# Mutational analysis of a minibinder against a Variovorax lipid A deacylase

The target is a lipid A deacylase from Variovorax, or possibly one domain of it: MHNNRMTMAAVLLALAATGATAQTLADASPAIYVEGGQTLHGSANSDMAGIGVMLPWPSVAGWQGSGRSFYWDLFASQWRGPLNGDRRSIAQIGAIATWRYRFDGGASPWFVEGGIGVSVMDRLYQTDDRGFSTAFQFTEAIGAGYSFGANGRHELSLRLQHFSNAGIKKPNPGENFVRLRYAYRF

The starting minibinder has 91 residues: DDDDDDDSDDAVLRIIAEGYEVLFDAALDPAEDVADNSPNDPKVREVLALIREAKDRYDKSVDDGDPEDALEQAEILFFFVGMFVGLVDSQ

In silico complex, binder last:
């Protein structure tokens, strides 16, 4: 039986070992981002596109030398999923409190991050496969990414993100996305 | 097909839930070191005890294969680590 903790740790450690150059990174600077993604079903998937802002926590800005930082991710997105031979859209807004660890004590271009938050949709998400019972959804994400360009202001990250209402109301099938994000730090 | 969809959703959820472990382990090393160097500050010890308790519950949820419970415990742990950071930074 495989130890899932060791498998995940090994993947993250392998990503960390590819550090390129020491950089002064803008983790304490605000950012804007765009992202797109798809669900990970075995059949017809939903897709999404979104935009957001990343607002660093000023009270923890002194941690930048340790590789640790926090930010609010405030976003708006659109999901499109298959329904009755068509693609049905919903709009969503939300907020995610996100914790980032940048490897090599903050000097690496590589980082991992995780966030927990809330969101609300303009109507219930419905596809041929599932339907949400609430417009309100909790969300959880993890990601790994790479900073590049002058002062590391450009970021590209690959993310997995989950949505559910935590059983507030049934049905609660949840949804999972893989997402690619491009962010620019000011 | 439905079984395949359910297996894929379970696998992704497990990866997300278990992915937080690396972030928490990275946070706990500095927290333990700070507590060791501040043995007489009762608020530091109190928050660290909350962190340890939440971490134990998170680890149990991961070991039990319950990613939804693990994510709930991760929320609690996330806020306690943030509280600890704020407490230490204010000293």
């Amino acid at each position: 039986m495989h130890n899932n903790r060791m498998t995940m740790a090994a993947v993250l450690l392998a990503l960390a070992a590819t550090g390129a150059t020491a950089q002064t990174l803008a983790d304490a600077s605000p950012a804007i981002y765009v992202e797109g993604g798809q669900t990970l079903h075995g059949s017809a998937n939903s897709d999404m596109a979104g935009i957001g802002v990343m607002l660093p926590w000023p009270s923890v800005a002194g941690w930048q030398g340790s590789g640790r930082s926090f930010y609010w991710d405030l976003f708006a997105s659109q999901w499109r999923g298959p329904l009755n031979g068509d693609r049905r859209s919903i709009a969503q807004i939300g907020a995610i409190a996100t914790w980032r660890y940048r490897f090599d004590g903050g000097a690496s271009p590589w980082f991992v991050e995780g966030g927990i938050g809330v969101s609300v949709m303009d109507r219930l998400y419905q596809t041929d496969d599932r339907g949400f019972s609430t417009a309100f959804q909790f969300t959880e994400a993890i990601g790994a990414g790479y900073s590049f360009g002058a002062n590391g202001r450009h970021e590209l990250s690959l993310r997995l993100q989950h949505f559910s209402n935590a059983g507030i109301k049934k049905p609660n099938p949840g949804e999972n996305f893989v997402r690619l994000r491009y962010a620019y730090r000011f | 097909d439905d079984d395949d969809d359910d297996d894929s959703d379970d696998a992704v959820l497990r990866i997300i839930a278990e992915g937080y472990e690396v972030l928490f382990d990275a946070a706990l090393d500095p927290a333990e070191d700070v507590a060791d160097n501040s043995p007489n500050d009762p608020k530091v010890r109190e928050v660290l005890a909350l962190i340890r308790e939440a971490k134990d519950r998170y680890d149990k949820s991961v070991d039990d294969g319950d990613p939804e419970d693990a994510l709930e415990q991760a929320e609690i742990l996330f806020f306690f680590v943030g509280m600890f950071v704020g407490l230490v930074d204010s000293q």

The site lies mostly on the target's β-strands, where the glycines G114, G115 and G117 sit among hydrophobic residues such as W99, I116, F138, I142 and L160, together with the polar E140 and H162. Target loops contribute W63 and R130. The binder meets this surface with helices 1 and 3.

Nothing here is measured in a laboratory: all structures are predicted, and each effect is judged from the computed interface. Each design is compared with the template, the best design up to that point.

## 1. Y20L + V85S

Binder Y20, in helix 1, rests on target G114 and I142 and hydrogen-bonds to the backbone of G115 and A141. Binder V85, in helix 3, touches target W63. All told, the variant is predicted to bind more strongly, and it becomes the template.

The new leucine lies against target G114, E140 and I142, and the serine meets target V60. The tyrosine's hydrogen bonds appear dispensable, perhaps because a compact aliphatic group suits this shallow patch, although either mutation could supply the gain.

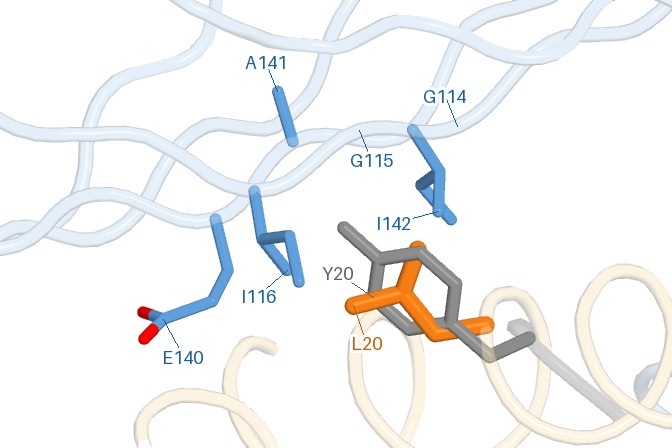
Y20L near target G114, G115, E140 and I142, with the old side chain gray, the new one orange and target residues blue. Here and below, any dashes link polar atoms that lie close in one sampled model; the text counts only contacts that most of the models share.

## 2. L13F + F78Y + D89N

Binder L13, in helix 1, touches target H162. In helix 3, F78 covers target W72, A97, I116 and G117, and D89 hydrogen-bonds to target S59. Given these mutations, the design is expected to fall far short of the template in binding.

No reliable pose emerges. Extra bulk at position 13 or a buried hydroxyl at 78 could be responsible, but there are no contacts against which to test either idea.

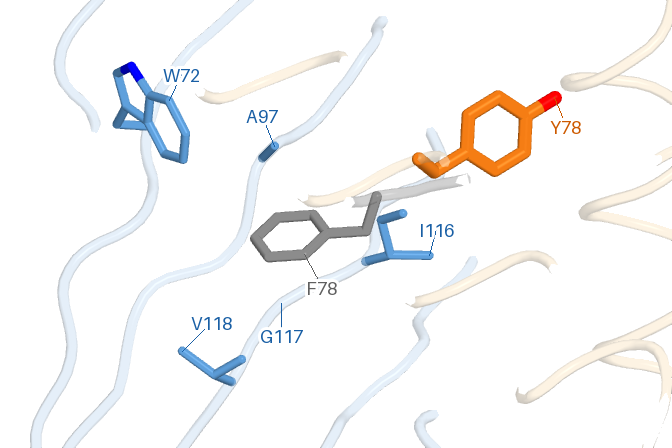
F78Y with target W72, A97, I116, G117 and V118.

## 3. E75D

Binder E75, in helix 3, lies against target F138 and near the like-charged target E140. When introduced into this binder, E75D improves predicted binding, and it is carried forward.

The aspartate keeps both neighbours, while binder L23 loses contact with target E113. The shorter side chain may fit better or ease the repulsion, but the contacts do not show why it helps.

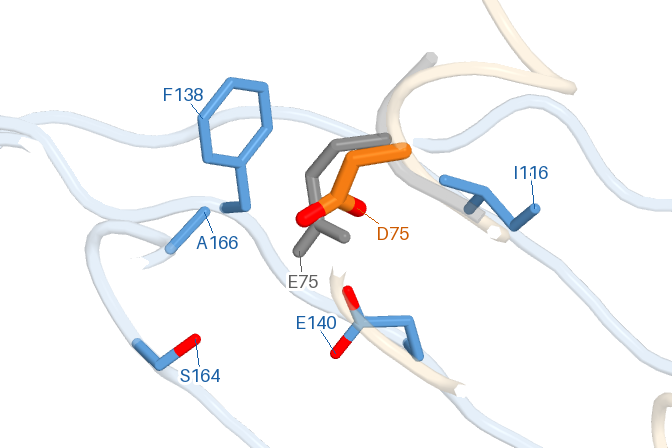
E75D beside target F138 and E140.

## 4. I16W + F24M + A27V

Along binder helix 1, I16 sits on target L160, Q161 and H162, F24 on target I116, and A27 on target W63. Overall, the variant is computed to bind far more weakly, and the template is kept.

The binder cannot be placed with confidence. Tryptophan and valine both add volume to the contact face and may hold the helix off the strands, though removing the ring at position 24 could also matter.

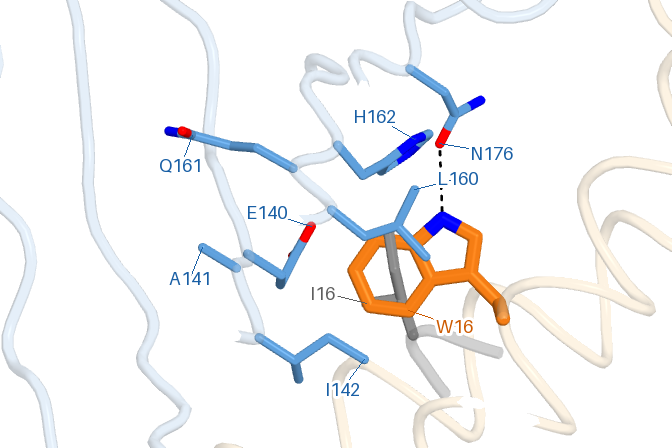
I16W with target I142, L160, Q161 and H162.

## 5. D5K

D5, in the binder's acidic N-terminal loop, touches target H41 and lies near the negative charge of target D129. With D5K, the design is expected to roughly equal the template in binding, and it is not adopted.

The lysine forms a salt bridge with target D129, and binder V12 gains contact with target L40. Turning repulsion into attraction achieves little here, probably because the loop is mobile and exposed.

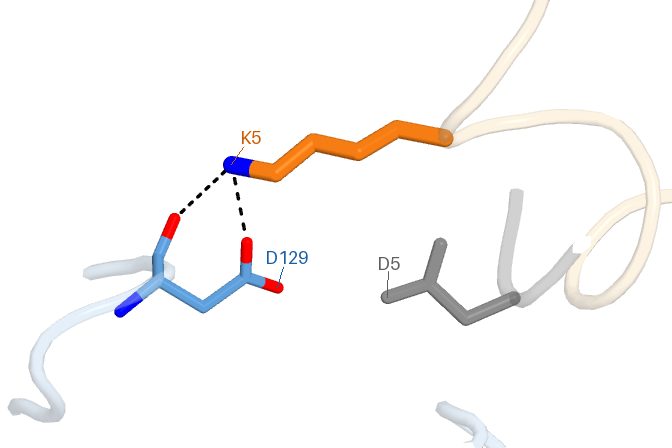
D5K beside target D129, with the old binder laid onto the new pose.

## 6. F24Y + L71P

Binder F24 contacts target I116, while L71, in helix 3, rests against target E140 and H162. Introduced together, the mutations severely impair predicted binding and are discarded.

The prediction gives no dependable arrangement. Proline lacks the backbone hydrogen-bond donor that a helix needs, so distortion of helix 3 is plausible, but the new hydroxyl at position 24 may share the cost.

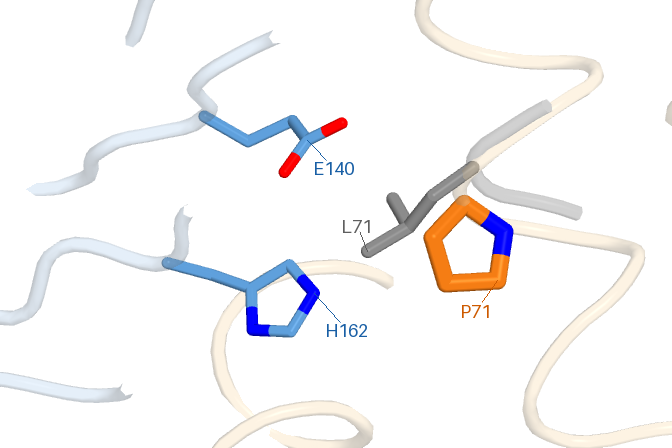
L71P with target E140 and H162.

## 7. D5Q + F79Y + F84M

Binder D5 lies by target H41 and D129. In helix 3, F79 touches target F138 and F84 touches target A61. All told, the modelled variant binds more weakly, leaving the template unchanged.

None of the new residues holds a steady contact, and binder S85 loses its hydrogen bond to the backbone of target A61. Since position 5 tolerates even charge reversal, the phenylalanine replacements are the likelier cause.

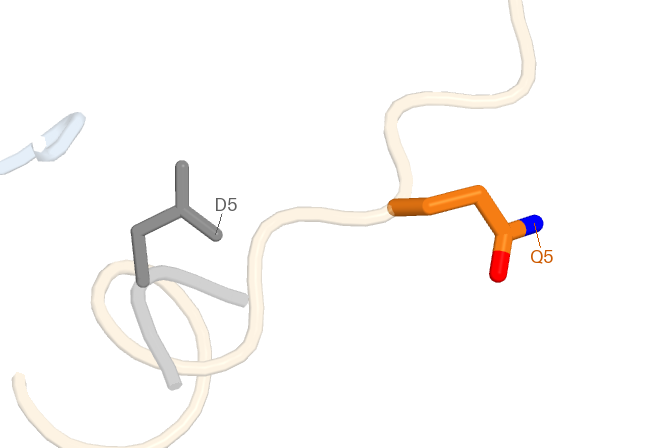
D5Q, with the old binder laid onto the new pose and no target residue close enough to draw.

## 8. F24Y + F78Q + F84L

Binder F24 and F78 both contact target I116, F78 also reaches target A97, and F84 meets target A61. Given this combination, binding is expected to fall well below that of the template, which stays.

The tyrosine retains target I116, the glutamine touches target W99 and I116, and the leucine only grazes target A61. Placing polar groups against a hydrophobic patch probably costs hydration without supplying hydrogen bonds in return, although no single mutation is isolated.

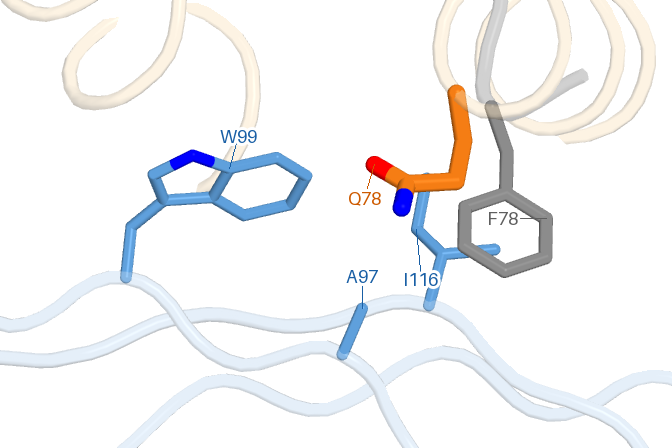
F78Q with target A97, W99 and I116.

## 9. A26Y + V81M

Binder A26, in helix 1, touches target W63, and V81, in helix 3, touches target W99. In this binder, the pair greatly impairs computed binding and is dropped.

The tyrosine still meets target W63, but binder A27 no longer does, and the methionine has no steady partner. Farther along helix 1, I16 loses target H162. The larger side chains may disturb how both helices sit beside the tryptophans.

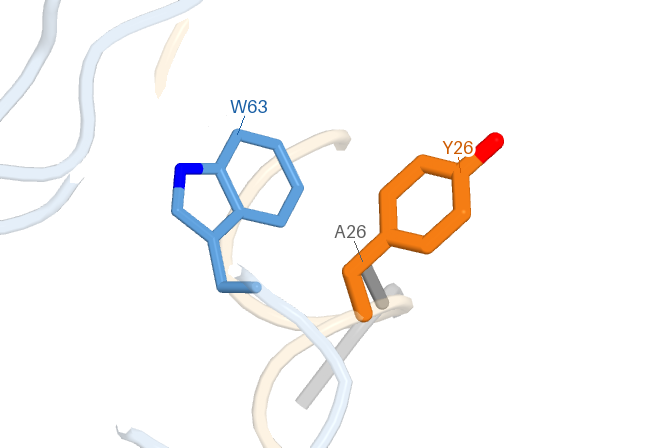
A26Y beside target W63, with the old binder laid onto the new pose.

## 10. D5E

This mutation lengthens binder D5, the neighbour of target H41 and D129, while preserving its charge. On balance, the variant is predicted to bind about as well as the template, which is retained.

The glutamate only brushes target H41, while binder V12 and L23 pick up target L40 and E113, respectively. As with lysine, the result suggests that position 5 contributes little.

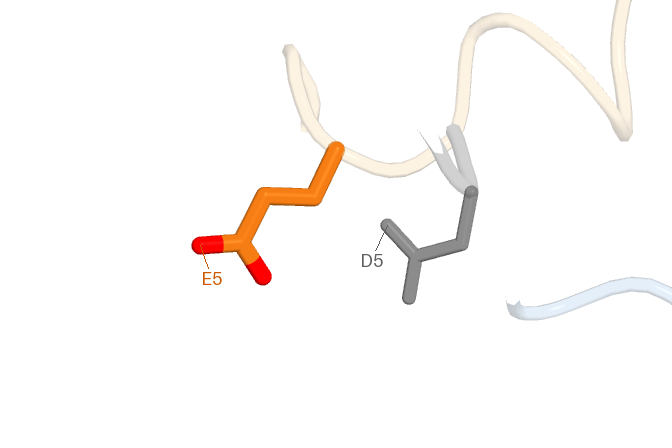
D5E, with the old binder superposed on the new pose and no target residue near enough to show.

## 11. D1G + P30I

Binder D1 has no persistent target contact, whereas P30, in helix 1, lies on target G62. With both mutations, the design is expected to fall short of the template in binding and is set aside.

The isoleucine reaches target G62, W63 and R68. However, binder A27 loses target W63, V81 loses target W99, and A31 loses a backbone hydrogen bond with target A61. Position 30 seems to gain contacts at its neighbours' expense, though an effect of D1G is not excluded.

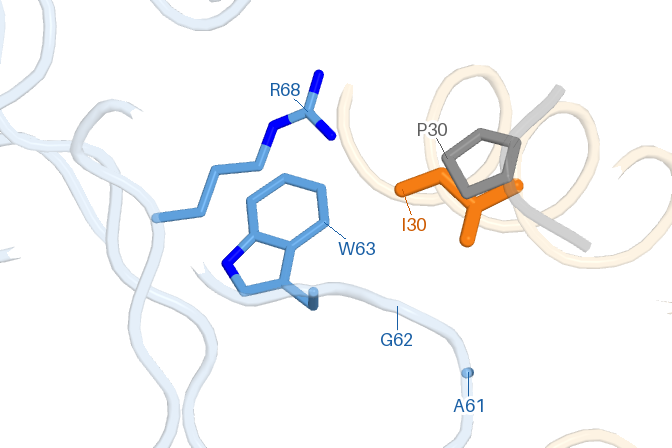
P30I with target A61, G62, W63 and R68, the old binder laid onto the new pose.

## 12. L13K + I16M

Binder L13 contacts target H162 and N176, and I16, a turn away, contacts target L160, Q161 and H162. When introduced together, these mutations sharply impair predicted binding, and neither is kept.

The lysine retains only target H162, while the methionine leaves that histidine and extends to target E140, A141 and I142. Binder A31 and S85 lose their hydrogen bonds to target A61. A charge and a flexible chain may seat the helix less well than the branched hydrophobic pair.

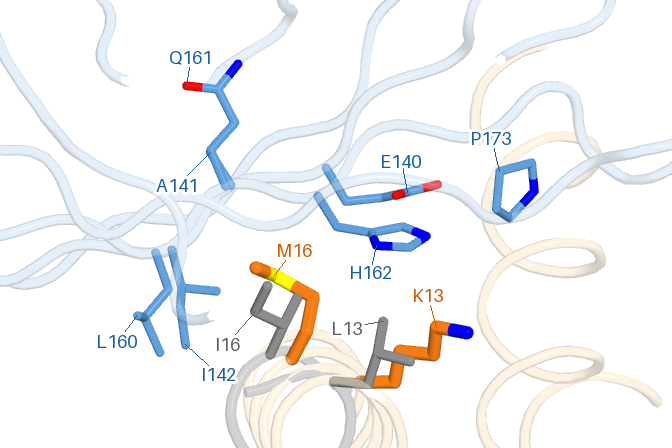
L13K + I16M with target E140, I142, L160 and H162.

## 13. E21R + E68Q + A74S

Binder E21, in helix 1, and E68, in helix 3, make no steady contact with the target, and A74 only skims target I116. All told, the variant is predicted to bind far more strongly, and it becomes the template.

The arginine and glutamine also lack steady partners, and the serine lightly touches target I116 and E140. The pose shifts, however: binder V12, I16 and L20 gain target L40, I142 and G115, respectively. Among the interactions lost is the salt bridge from binder D9 to target R130. Reducing the binder's considerable negative charge may favor this seating, but the contacts do not establish the cause or which mutation matters.

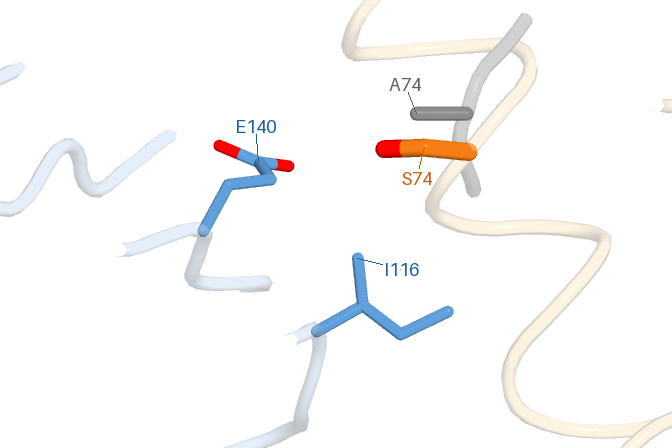
A74S beside target I116 and E140.

## 14. A26F + V81M

In the new template, binder A26 just reaches target R68, and V81 nestles among target W63, F70 and W99. Given these mutations, the design is expected to bind much less well than the template and is not retained.

The phenylalanine meets target W63, while the methionine keeps only target W99. In a shifted pose, binder F24 and F78 lose target W99 and W72, respectively. Crowding is again plausible, but as in design 9 the two positions cannot be separated.

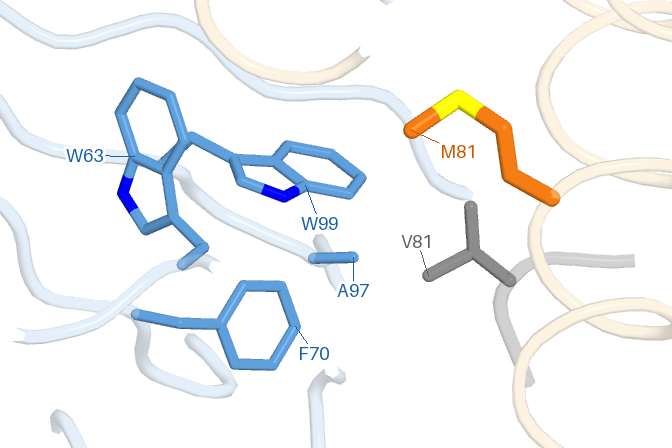
V81M with target W63, F70, A97 and W99.

## 15. I15V + P30G + L77R

Binder I15, in helix 1, touches target L160, and P30 lies against target G62, W63 and R68. L77, in helix 3, makes marginal contact with target I116. Introducing all three mutations greatly impairs modelled binding, so the template stands.

The valine keeps target L160, the glycine scarcely reaches target G62, and the arginine meets target F138. The binder shifts, separating its L20 from target G115 and F78 from target W72. Loss of proline's packing and a charge beside hydrophobic residues are both plausible causes.

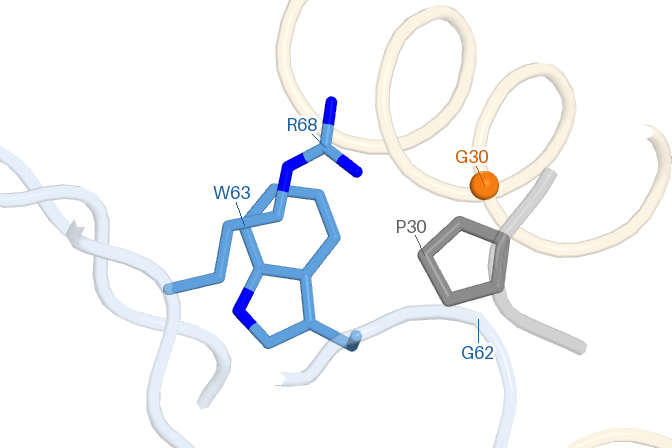
P30G with target G62, W63 and R68.

## 16. I15R

Here binder I15, which rests on target L160, changes alone. Overall, the variant is computed to bind essentially no differently, and it is not carried forward.

The arginine makes only glancing contact with target I142 and L160. Position 15 probably lies at the rim, where packing matters little and a charge can point toward solvent.

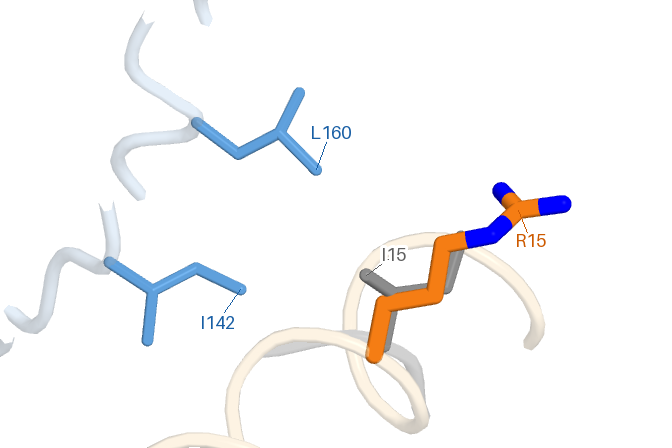
I15R beside target I142 and L160.

## 17. L13E

Binder L13 lies against target H162. Given L13E, the design is expected to fall far short of the template in binding and is discarded.

The glutamate keeps target H162 and hydrogen-bonds to target N176, but the pose shifts. Binder L20, F24 and P30 lose target G115, W99 and R68, respectively, while binder D9 regains its salt bridge to target R130 and nears the like-charged E175. The polar interactions apparently cannot replace leucine's fit. The phenylalanine and lysine designs agree with a need for both its shape and its neutrality, though they carry other mutations.

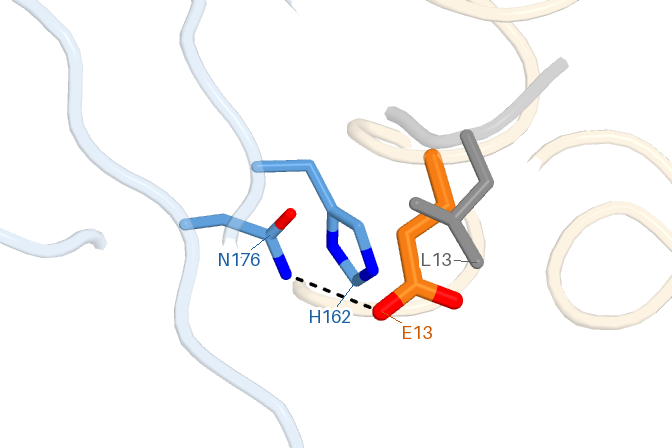
L13E with target H162 and N176.

## The best design and what the target favors

Design 13 is the best overall, with a confidently predicted interface and far better computed binding than the start. It carries Y20L + E21R + E68Q + A74S + E75D + V85S: DDDDDDDSDDAVLRIIAEGLRVLFDAALDPAEDVADNSPNDPKVREVLALIREAKDRYDKSVDDGDPQDALEQSDILFFFVGMFSGLVDSQ

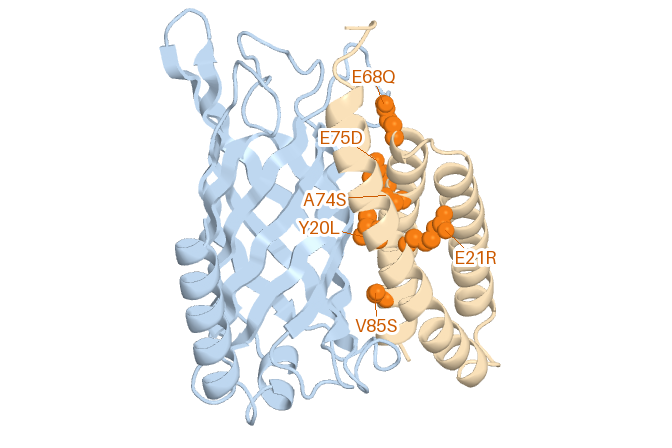
The final complex, with the target pale blue, the binder pale orange and the side chains that differ from the start as orange spheres.

The predictions favor a closely fitted, largely hydrophobic face on two helices. On binder helix 1, this means branched aliphatic residues at L13 (against target H162), I16 (target I142 and L160) and L20 (target G114 and G115), followed by aromatic F24 on target W99 and I116, and compact A27 and P30 by target W63. On helix 3, it means L71 against target E140 and H162, an unsubstituted ring at F78 across target W72, A97 and I116, and small V81 among target W63, F70 and W99. Beside target F138, they favor phenylalanine at binder position 79 and aspartate over glutamate at 75. Of these preferences, only those at 13 and 75 rest on single mutations.

A less acidic periphery also appears favorable, while binder positions 5 and 15 tolerate changes of charge. The predictions disfavor designs that put polar groups on the hydrophobic face, proline within helix 3, or extra bulk at positions 16, 26, 27, 30 and 81. They reward the seating of both helices more than any added salt bridge or hydrogen bond.